Mutating a nanobody against ribosomal protein uL16c

The target was large ribosomal subunit protein uL16c of Barbarea verna, a component of the chloroplast ribosome. Its site combined short stretches of strand with loops bearing prolines, a leucine and several charged residues.

Target sequence: MLSPKRTRFRKQHRGRLKGISSRGNRICFGRYALQTLEPAWITSRQIEAGRRAMTRNVRRGGKIWVRIFPDKPVTVRPAETRMGSGKGSPEYWVAVVKPGKILYEMGGVPENIARKAISIAASKMPIKTQFIISE

Starting nanobody (VHH), 117 residues: QVQLQESGGGLVQPGGSLRLSCAASGSIAGIDFVGWYRQAPGKQREPVAISFSRGGTIYAEPVKGRFTISRDNAQNKVYLQMNSLKPEDTAVYYCWLFDSRTAEHSWGQGTQVTVSS

A model of the two together, with the target as the first chain:
Amino acid sequence: MLSPKRTRFRKQHRGRLKGISSRGNRICFGRYALQTLEPAWITSRQIEAGRRAMTRNVRRGGKIWVRIFPDKPVTVRPAETRMGSGKGSPEYWVAVVKPGKILYEMGGVPENIARKAISIAASKMPIKTQFIISE
Amino acid sequence: QVQLQESGGGLVQPGGSLRLSCAASGSIAGIDFVGWYRQAPGKQREPVAISFSRGGTIYAEPVKGRFTISRDNAQNKVYLQMNSLKPEDTAVYYCWLFDSRTAEHSWGQGTQVTVSS
Repeated sequence: MLSPKRTRFRKQHRGRLKGISSRGNRICFGRYALQTLEPAWITSRQIEAGRRAMTRNVRRGGKIWVRIFPDKPVTVRPAETRMGSGKGSPEYWVAVVKPGKILYEMGGVPENIARKAISIAASKMPIKTQFIISE
Repeated sequence: QVQLQESGGGLVQPGGSLRLSCAASGSIAGIDFVGWYRQAPGKQREPVAISFSRGGTIYAEPVKGRFTISRDNAQNKVYLQMNSLKPEDTAVYYCWLFDSRTAEHSWGQGTQVTVSS
């Protein structure tokens, strides 16, 4: 399971990345993207499945950006009689998304290649999504 | 358990317009997402347009620039203005809301929209 590197993930100083929207609803890096149309919790496993699908289907020179991170832990409820300090360990991690969220971006490939790769990644998602092109 | 009732569907020629209305039996002001889905014959129900409680909208690509969603929280109504209609827009249109507190979806009964010459 991929986990974020603690030190790099928590860079505290500025270094504000140019062109990155804080809402994550706009294409920032590539020409093509996968955008959500429904609210959801998307698991780290689903995110990785989509990333791998795009990687397998992109040709030489293609670049892929993953725009979501599974930063919300989800615990399976402990047995109801379990200890009063019943803070369970996370069973899995999810990204909480709203409609309009960009999940992935792709660039450096023709549109037909991007559309195919992104459609396969879409099939790994638990919700309806759409392919969009940067204007 | 908000009940939703659509109206405004019908038969229209290509290039025409329709305005769909959805009346909610309860308050929609605190509901993060309300909107419209559609289901064409033999296809899965798909999102069309979603309005956020704090403002903002999302449209499916095939309807961008042609459809406009609006929300009236005071009257608990949601509207879909559909312009430049195409035969591909033929479907049953459903009003929808999603209560993010409970993760519950609520659906209307649907209203038929038919675009044909």

Numbering runs sequentially along each chain and follows no antibody scheme. All structures and outcomes here were computed predictions, judged at the interface, and none was measured.

In the starting binder, Phe33 of CDR1, Ile50, Phe52 and Ile58 of CDR2, and Trp96 and Phe98 of CDR3 gathered around the target's Pro39 and Pro99. Framework residues Tyr37 and Gln44 hydrogen-bonded to target Glu38 and Lys128, respectively, while the binder's Tyr59 and Glu61 made backbone hydrogen bonds to target Gln130. Each round began from the best design so far, called the current lead.

Round 1 put glycine in place of Phe33, which lay against target Pro39, Lys98 and Pro99, and phenylalanine in place of CDR2's Tyr59, which bonded to target Gln130. The prediction was that the pair may render the binder far less potent than the current lead. No reliable binding arrangement emerged. Stripping the side chain from position 33 plausibly cost packing, though neither mutation was tested alone.

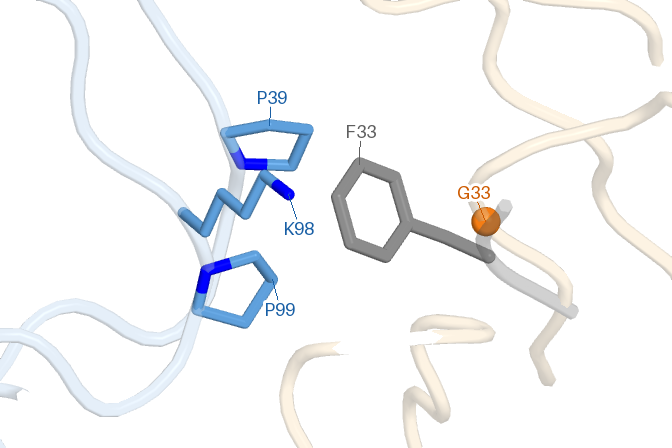
Glycine in place of Phe33 near target Pro39, Lys98 and Pro99, with the old side chain gray, the new residue orange and the target's residues blue. Each close-up shows one of several predicted models, with close polar atoms joined by dashes; the text follows the consensus of the predictions, so the two can differ.

Round 2 put tyrosines in place of Ile58, which touched target Pro99 and Gly100, and Phe98, which touched target Pro39. These mutations were expected to weaken binding greatly. The binder could not be placed with confidence. A bulky ring may have crowded position 58, but the two effects could not be separated.

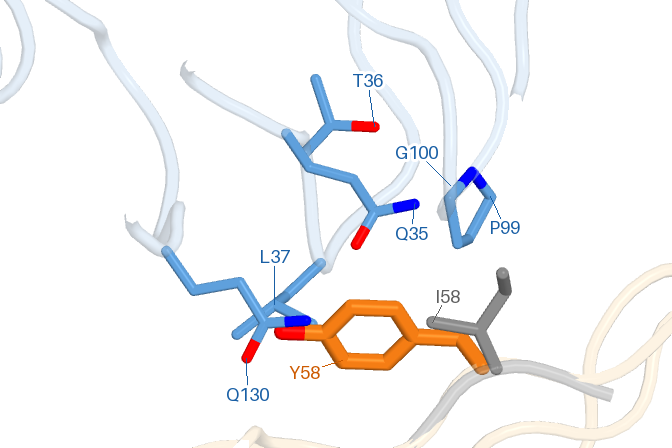
Tyrosine in place of Ile58, laid onto the earlier pose near target Leu37, Pro99 and Gly100.

Round 3 built a variant with tyrosine in place of Phe33, which touched both target prolines, and asparagine in place of Ile50, which touched target Pro99. It was predicted to be much the weaker binder. Its placement was uncertain, perhaps because both mutations brought polar groups toward nonpolar proline rings.

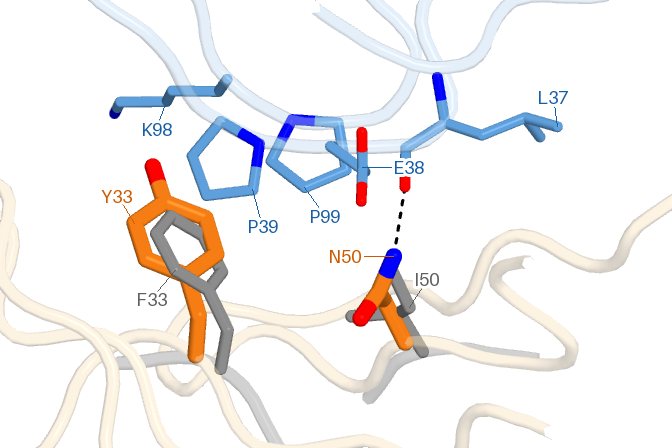
Tyrosine in place of Phe33 and asparagine in place of Ile50, near target Pro39, Lys98 and Pro99.

Round 4 put phenylalanine in place of Trp96, which rested on target Pro39. According to the structural model, this sharply decreased binding. No dependable complex was found. The loss suggested that an aromatic ring alone was not enough here, and that tryptophan's broad indole mattered.

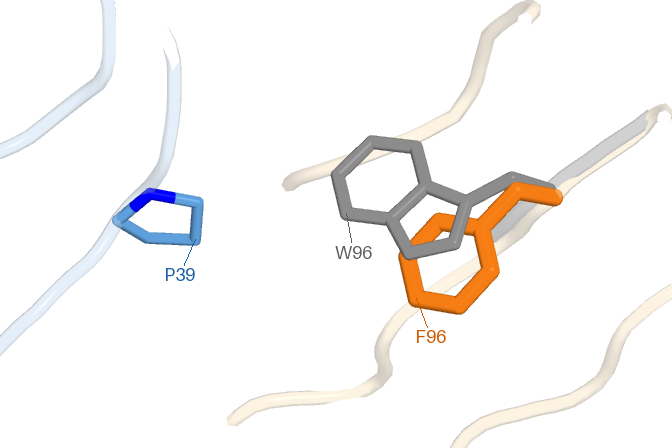
Phenylalanine in place of Trp96, laid onto the earlier pose beside target Pro39.

Round 5 evaluated leucine in place of Ile58, which touched target Pro99 and Gly100. The computed call on binding was favorable. Leu58 kept both contacts and also reached target Leu37, although the binder's Phe33 lost its contact with target Pro39. Leucine branches one carbon farther from the backbone than isoleucine, which may have fitted this nonpolar patch better at the same size. This variant became the current lead.

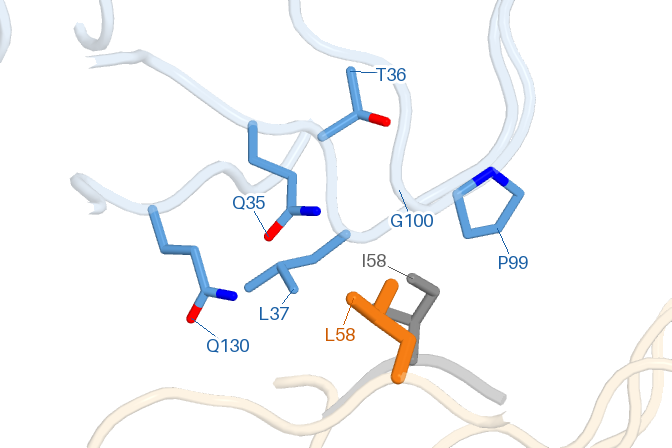
Leucine in place of Ile58, near target Leu37, Pro99 and Gly100.

Round 6 put leucine in place of Ile50, which touched target Pro99, and lysine in place of Leu58, which covered target Leu37, Pro99 and Gly100. In the model, this sequence bound far more loosely. The binder adopted another pose, with both new residues against target Trp41 and the lysine also against target Val74 and Val94. The cost of burying a charge may have disfavored the original arrangement.

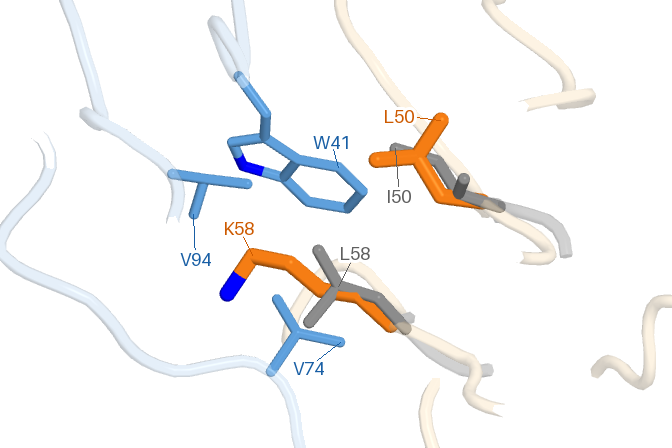
Lysine in place of Leu58 and leucine in place of Ile50, with the old binder laid onto the new pose near target Trp41, Val74 and Val94.

Round 7 put isoleucine in place of Leu58, on that same nonpolar patch, and serine in place of Tyr59, which bonded to target Gln130. Modelling indicated that these mutations may render the binder less potent than the current lead. Ile58 retained the leucine's contacts and added target Gln35, but Ser59 only grazed target Leu37 and Gln130, and its backbone hydrogen bond was gone. A larger side chain at 59 may help hold the backbone in position.

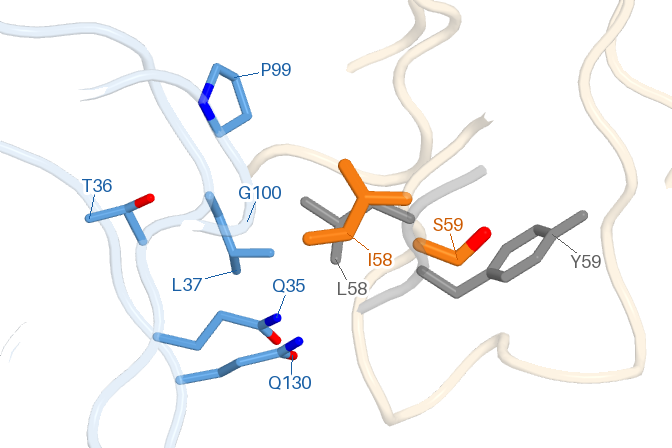
Isoleucine in place of Leu58 and serine in place of Tyr59, near target Gln35, Leu37, Pro99 and Gln130.

Round 8 put glutamate in place of Leu58, the residue covering target Leu37, Pro99 and Gly100. This was expected to weaken binding severely. No trustworthy pose resulted. A carboxylate is costly to pull out of water, and this uncharged patch probably offered little in return.

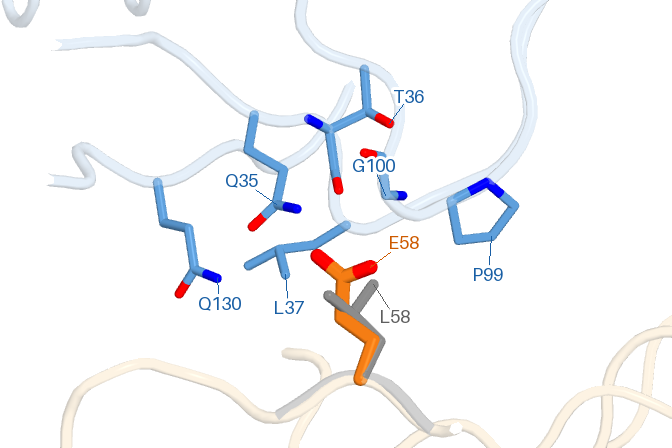
Glutamate in place of Leu58, laid onto the earlier pose near target Leu37, Pro99 and Gly100.

Round 9 built on the current lead with lysine in place of Phe33, then against target Lys98 and Pro99, and arginine in place of Tyr59, the partner of target Gln130. The variant was by far the weaker binder in the prediction. Its contacts could not be assigned reliably, though repulsion between the new lysine and target Lys98 was one possible cause.

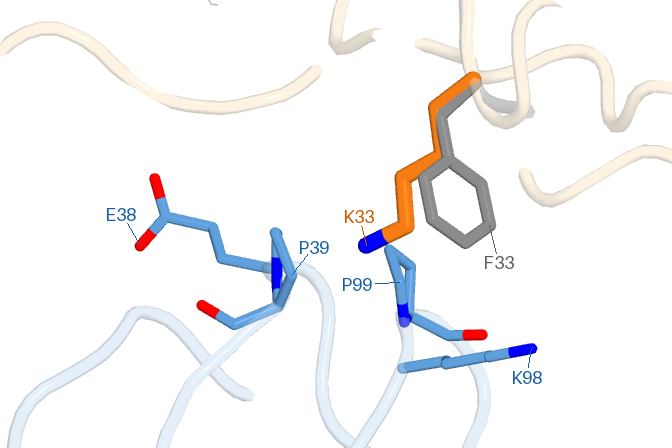
Lysine in place of Phe33, laid onto the earlier pose near target Glu38, Pro39, Lys98 and Pro99.

Round 10 put methionine in place of Phe33, beside target Lys98 and Pro99, and valine in place of Tyr59, bonded to target Gln130. According to the structural model, the pair greatly decreased binding. Met33 kept the old contacts, and the binder's Asp32 gained a salt bridge to target Lys98. However, Val59 lost the backbone hydrogen bond, and framework Pro47 lost contact with target Glu38. Those losses may have outweighed the new charge pair.

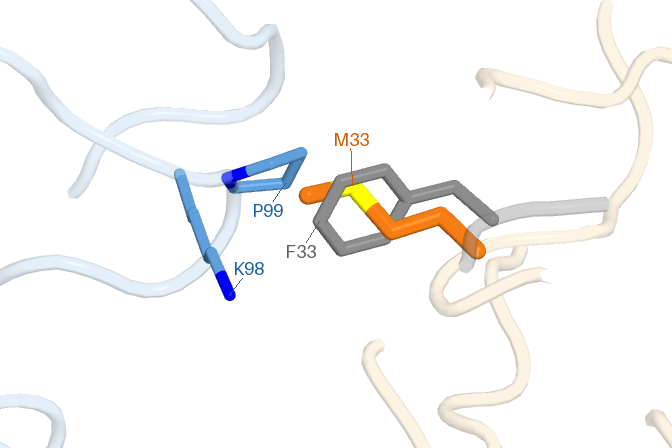
Methionine in place of Phe33, near target Lys98 and Pro99.

Round 11 evaluated arginine in place of Ser53, a CDR2 residue with no consistent target contact, and phenylalanine in place of Tyr59, bonded to target Gln130. The predicted effect on binding was favorable. Phe59 preserved the backbone bond, which evidently needed no tyrosine hydroxyl, and Arg53 found no lasting partner. The contacts did not explain the gain. Both mutations were carried into the current lead.

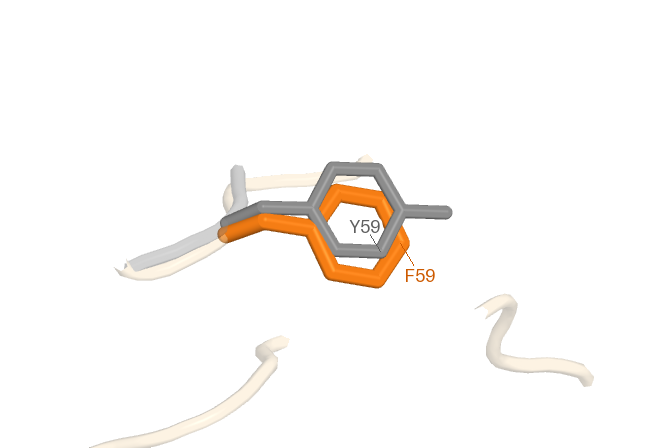
Phenylalanine in place of Tyr59, with no target residue close enough to be drawn.

Round 12 put tyrosine in place of Ile50 and arginine in place of Leu58, both of which rested on target Pro99. The resulting sequence was predicted to bind much more loosely. It had no well-defined pose, perhaps because two larger, more polar side chains could not fit where compact hydrocarbons had sat.

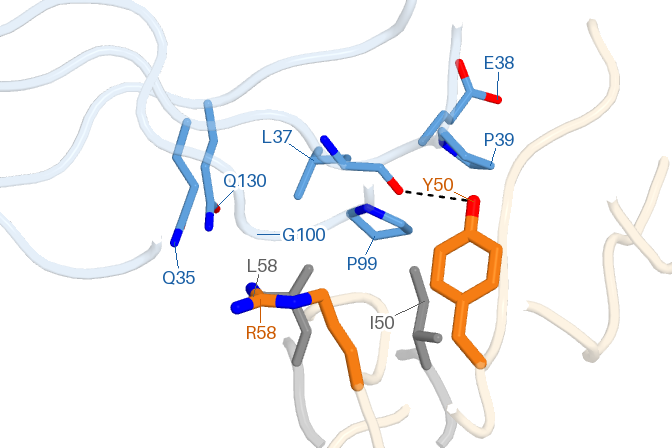
Arginine in place of Leu58 and tyrosine in place of Ile50, near target Leu37, Pro39, Pro99 and Gly100.

Round 13 put aspartate in place of Phe98, which lay against target Pro39. The calculation suggested that this may render the binder far less potent than the current lead. The pose changed, and Asp98 hydrogen-bonded to target Gln46. A small charged group probably could not replace an aromatic face against proline.

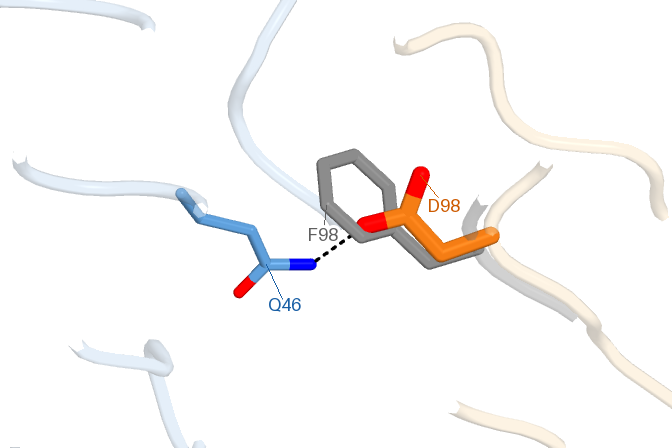
Aspartate in place of Phe98, with the old binder laid onto the new pose near target Gln46.

Round 14 put asparagine in place of Leu58, on target Leu37, Pro99 and Gly100, and tyrosine in place of Trp96, on target Pro39. Together they were expected to weaken binding greatly. In a different pose, Asn58 met target Trp41, while Tyr96 hydrogen-bonded to target Gln46 and touched target Pro126. Losing nonpolar surface at both prolines likely undermined the original fit.

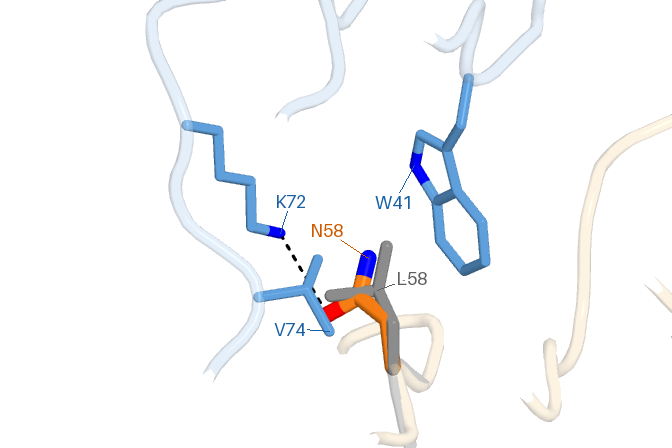
Asparagine in place of Leu58, with the old binder laid onto the new pose near target Trp41, Lys72 and Val74.

Round 15 built a variant with leucine in place of Phe33, which touched target Lys98 and Pro99, and tyrosine in place of Phe98, which touched target Pro39. It was predicted to be the stronger binder. Leu33 contacted both prolines, Tyr98 stayed on target Pro39, and the binder's Asp32 gained a salt bridge to target Lys98. Leucine may have fitted better between the prolines while tyrosine preserved the aromatic face, but neither could be credited alone. Both joined the current lead.

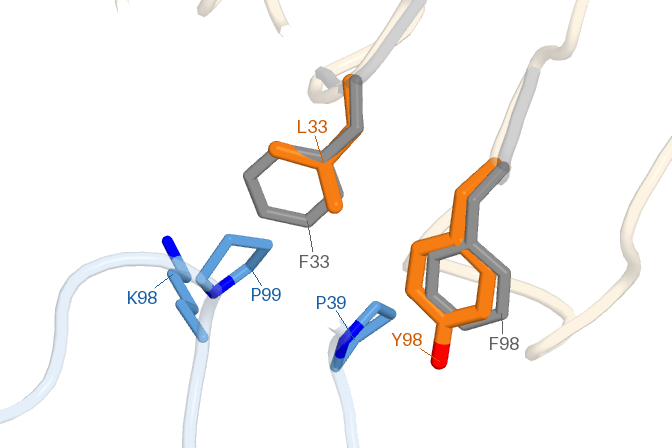
Leucine in place of Phe33 and tyrosine in place of Phe98, near target Pro39, Lys98 and Pro99.

Round 16 put leucines in place of Phe52, which rested on target Pro99, and Phe59, which bonded to target Gln130. According to the structural model, this decreased binding. Leu59 kept the backbone bond, whereas Leu52 left the proline and merely brushed target Arg23. The lost ring contact was a plausible cause, though position 59 may also have contributed.

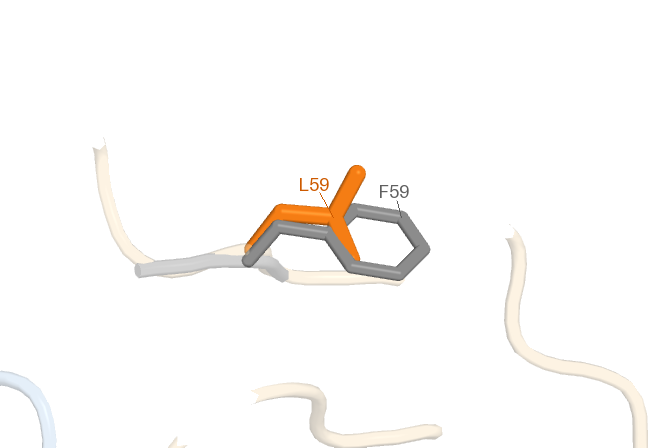
Leucine in place of Phe59, with no target residue close enough to be drawn.

The best design was the one from round 15, carrying Leu33, Arg53, Leu58, Phe59 and Tyr98. It was predicted to bind far better than the starting nanobody, and its interface was modelled with confidence.

Final sequence: QVQLQESGGGLVQPGGSLRLSCAASGSIAGIDLVGWYRQAPGKQREPVAISFRRGGTLFAEPVKGRFTISRDNAQNKVYLQMNSLKPEDTAVYYCWLYDSRTAEHSWGQGTQVTVSS

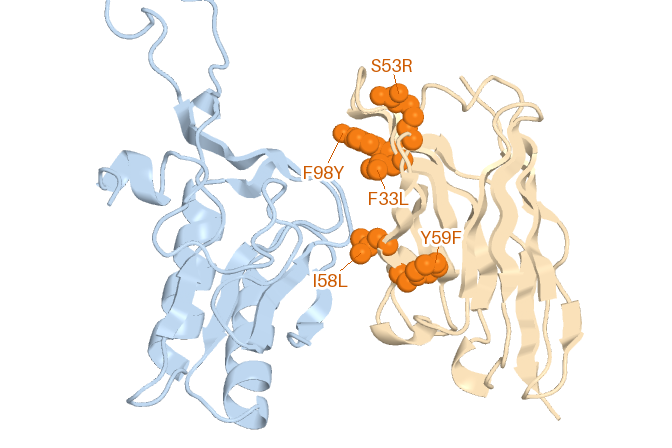
The whole final complex, with the target pale blue, the binder pale orange and the side chains that differ from the start as orange spheres.

For this target, the predictions favored close, largely nonpolar cover over its Pro39 and Pro99. On the binder, that meant tryptophan at 96 and an aromatic ring at 98 against the first proline, Ile50, Phe52 and Leu58 against the second, and Leu33 spanning both. Around this core, the favored design paired binder Asp32 with target Lys98, binder Tyr37 with target Glu38, and binder Gln44 with target Lys128, with backbone hydrogen bonds from positions 59 and 61 to target Gln130. Every lead had an aromatic residue at 59.

Single mutations argued against acidic residues at 58 or 98 and a smaller ring at 96. Paired mutations, less conclusively, disfavored glycine or lysine at 33, replacing Ile50 or Phe52, bulky or polar residues at 58, and serine or valine at 59. The predictions favored modest changes of shape that kept both prolines covered and the surrounding hydrogen bonds intact.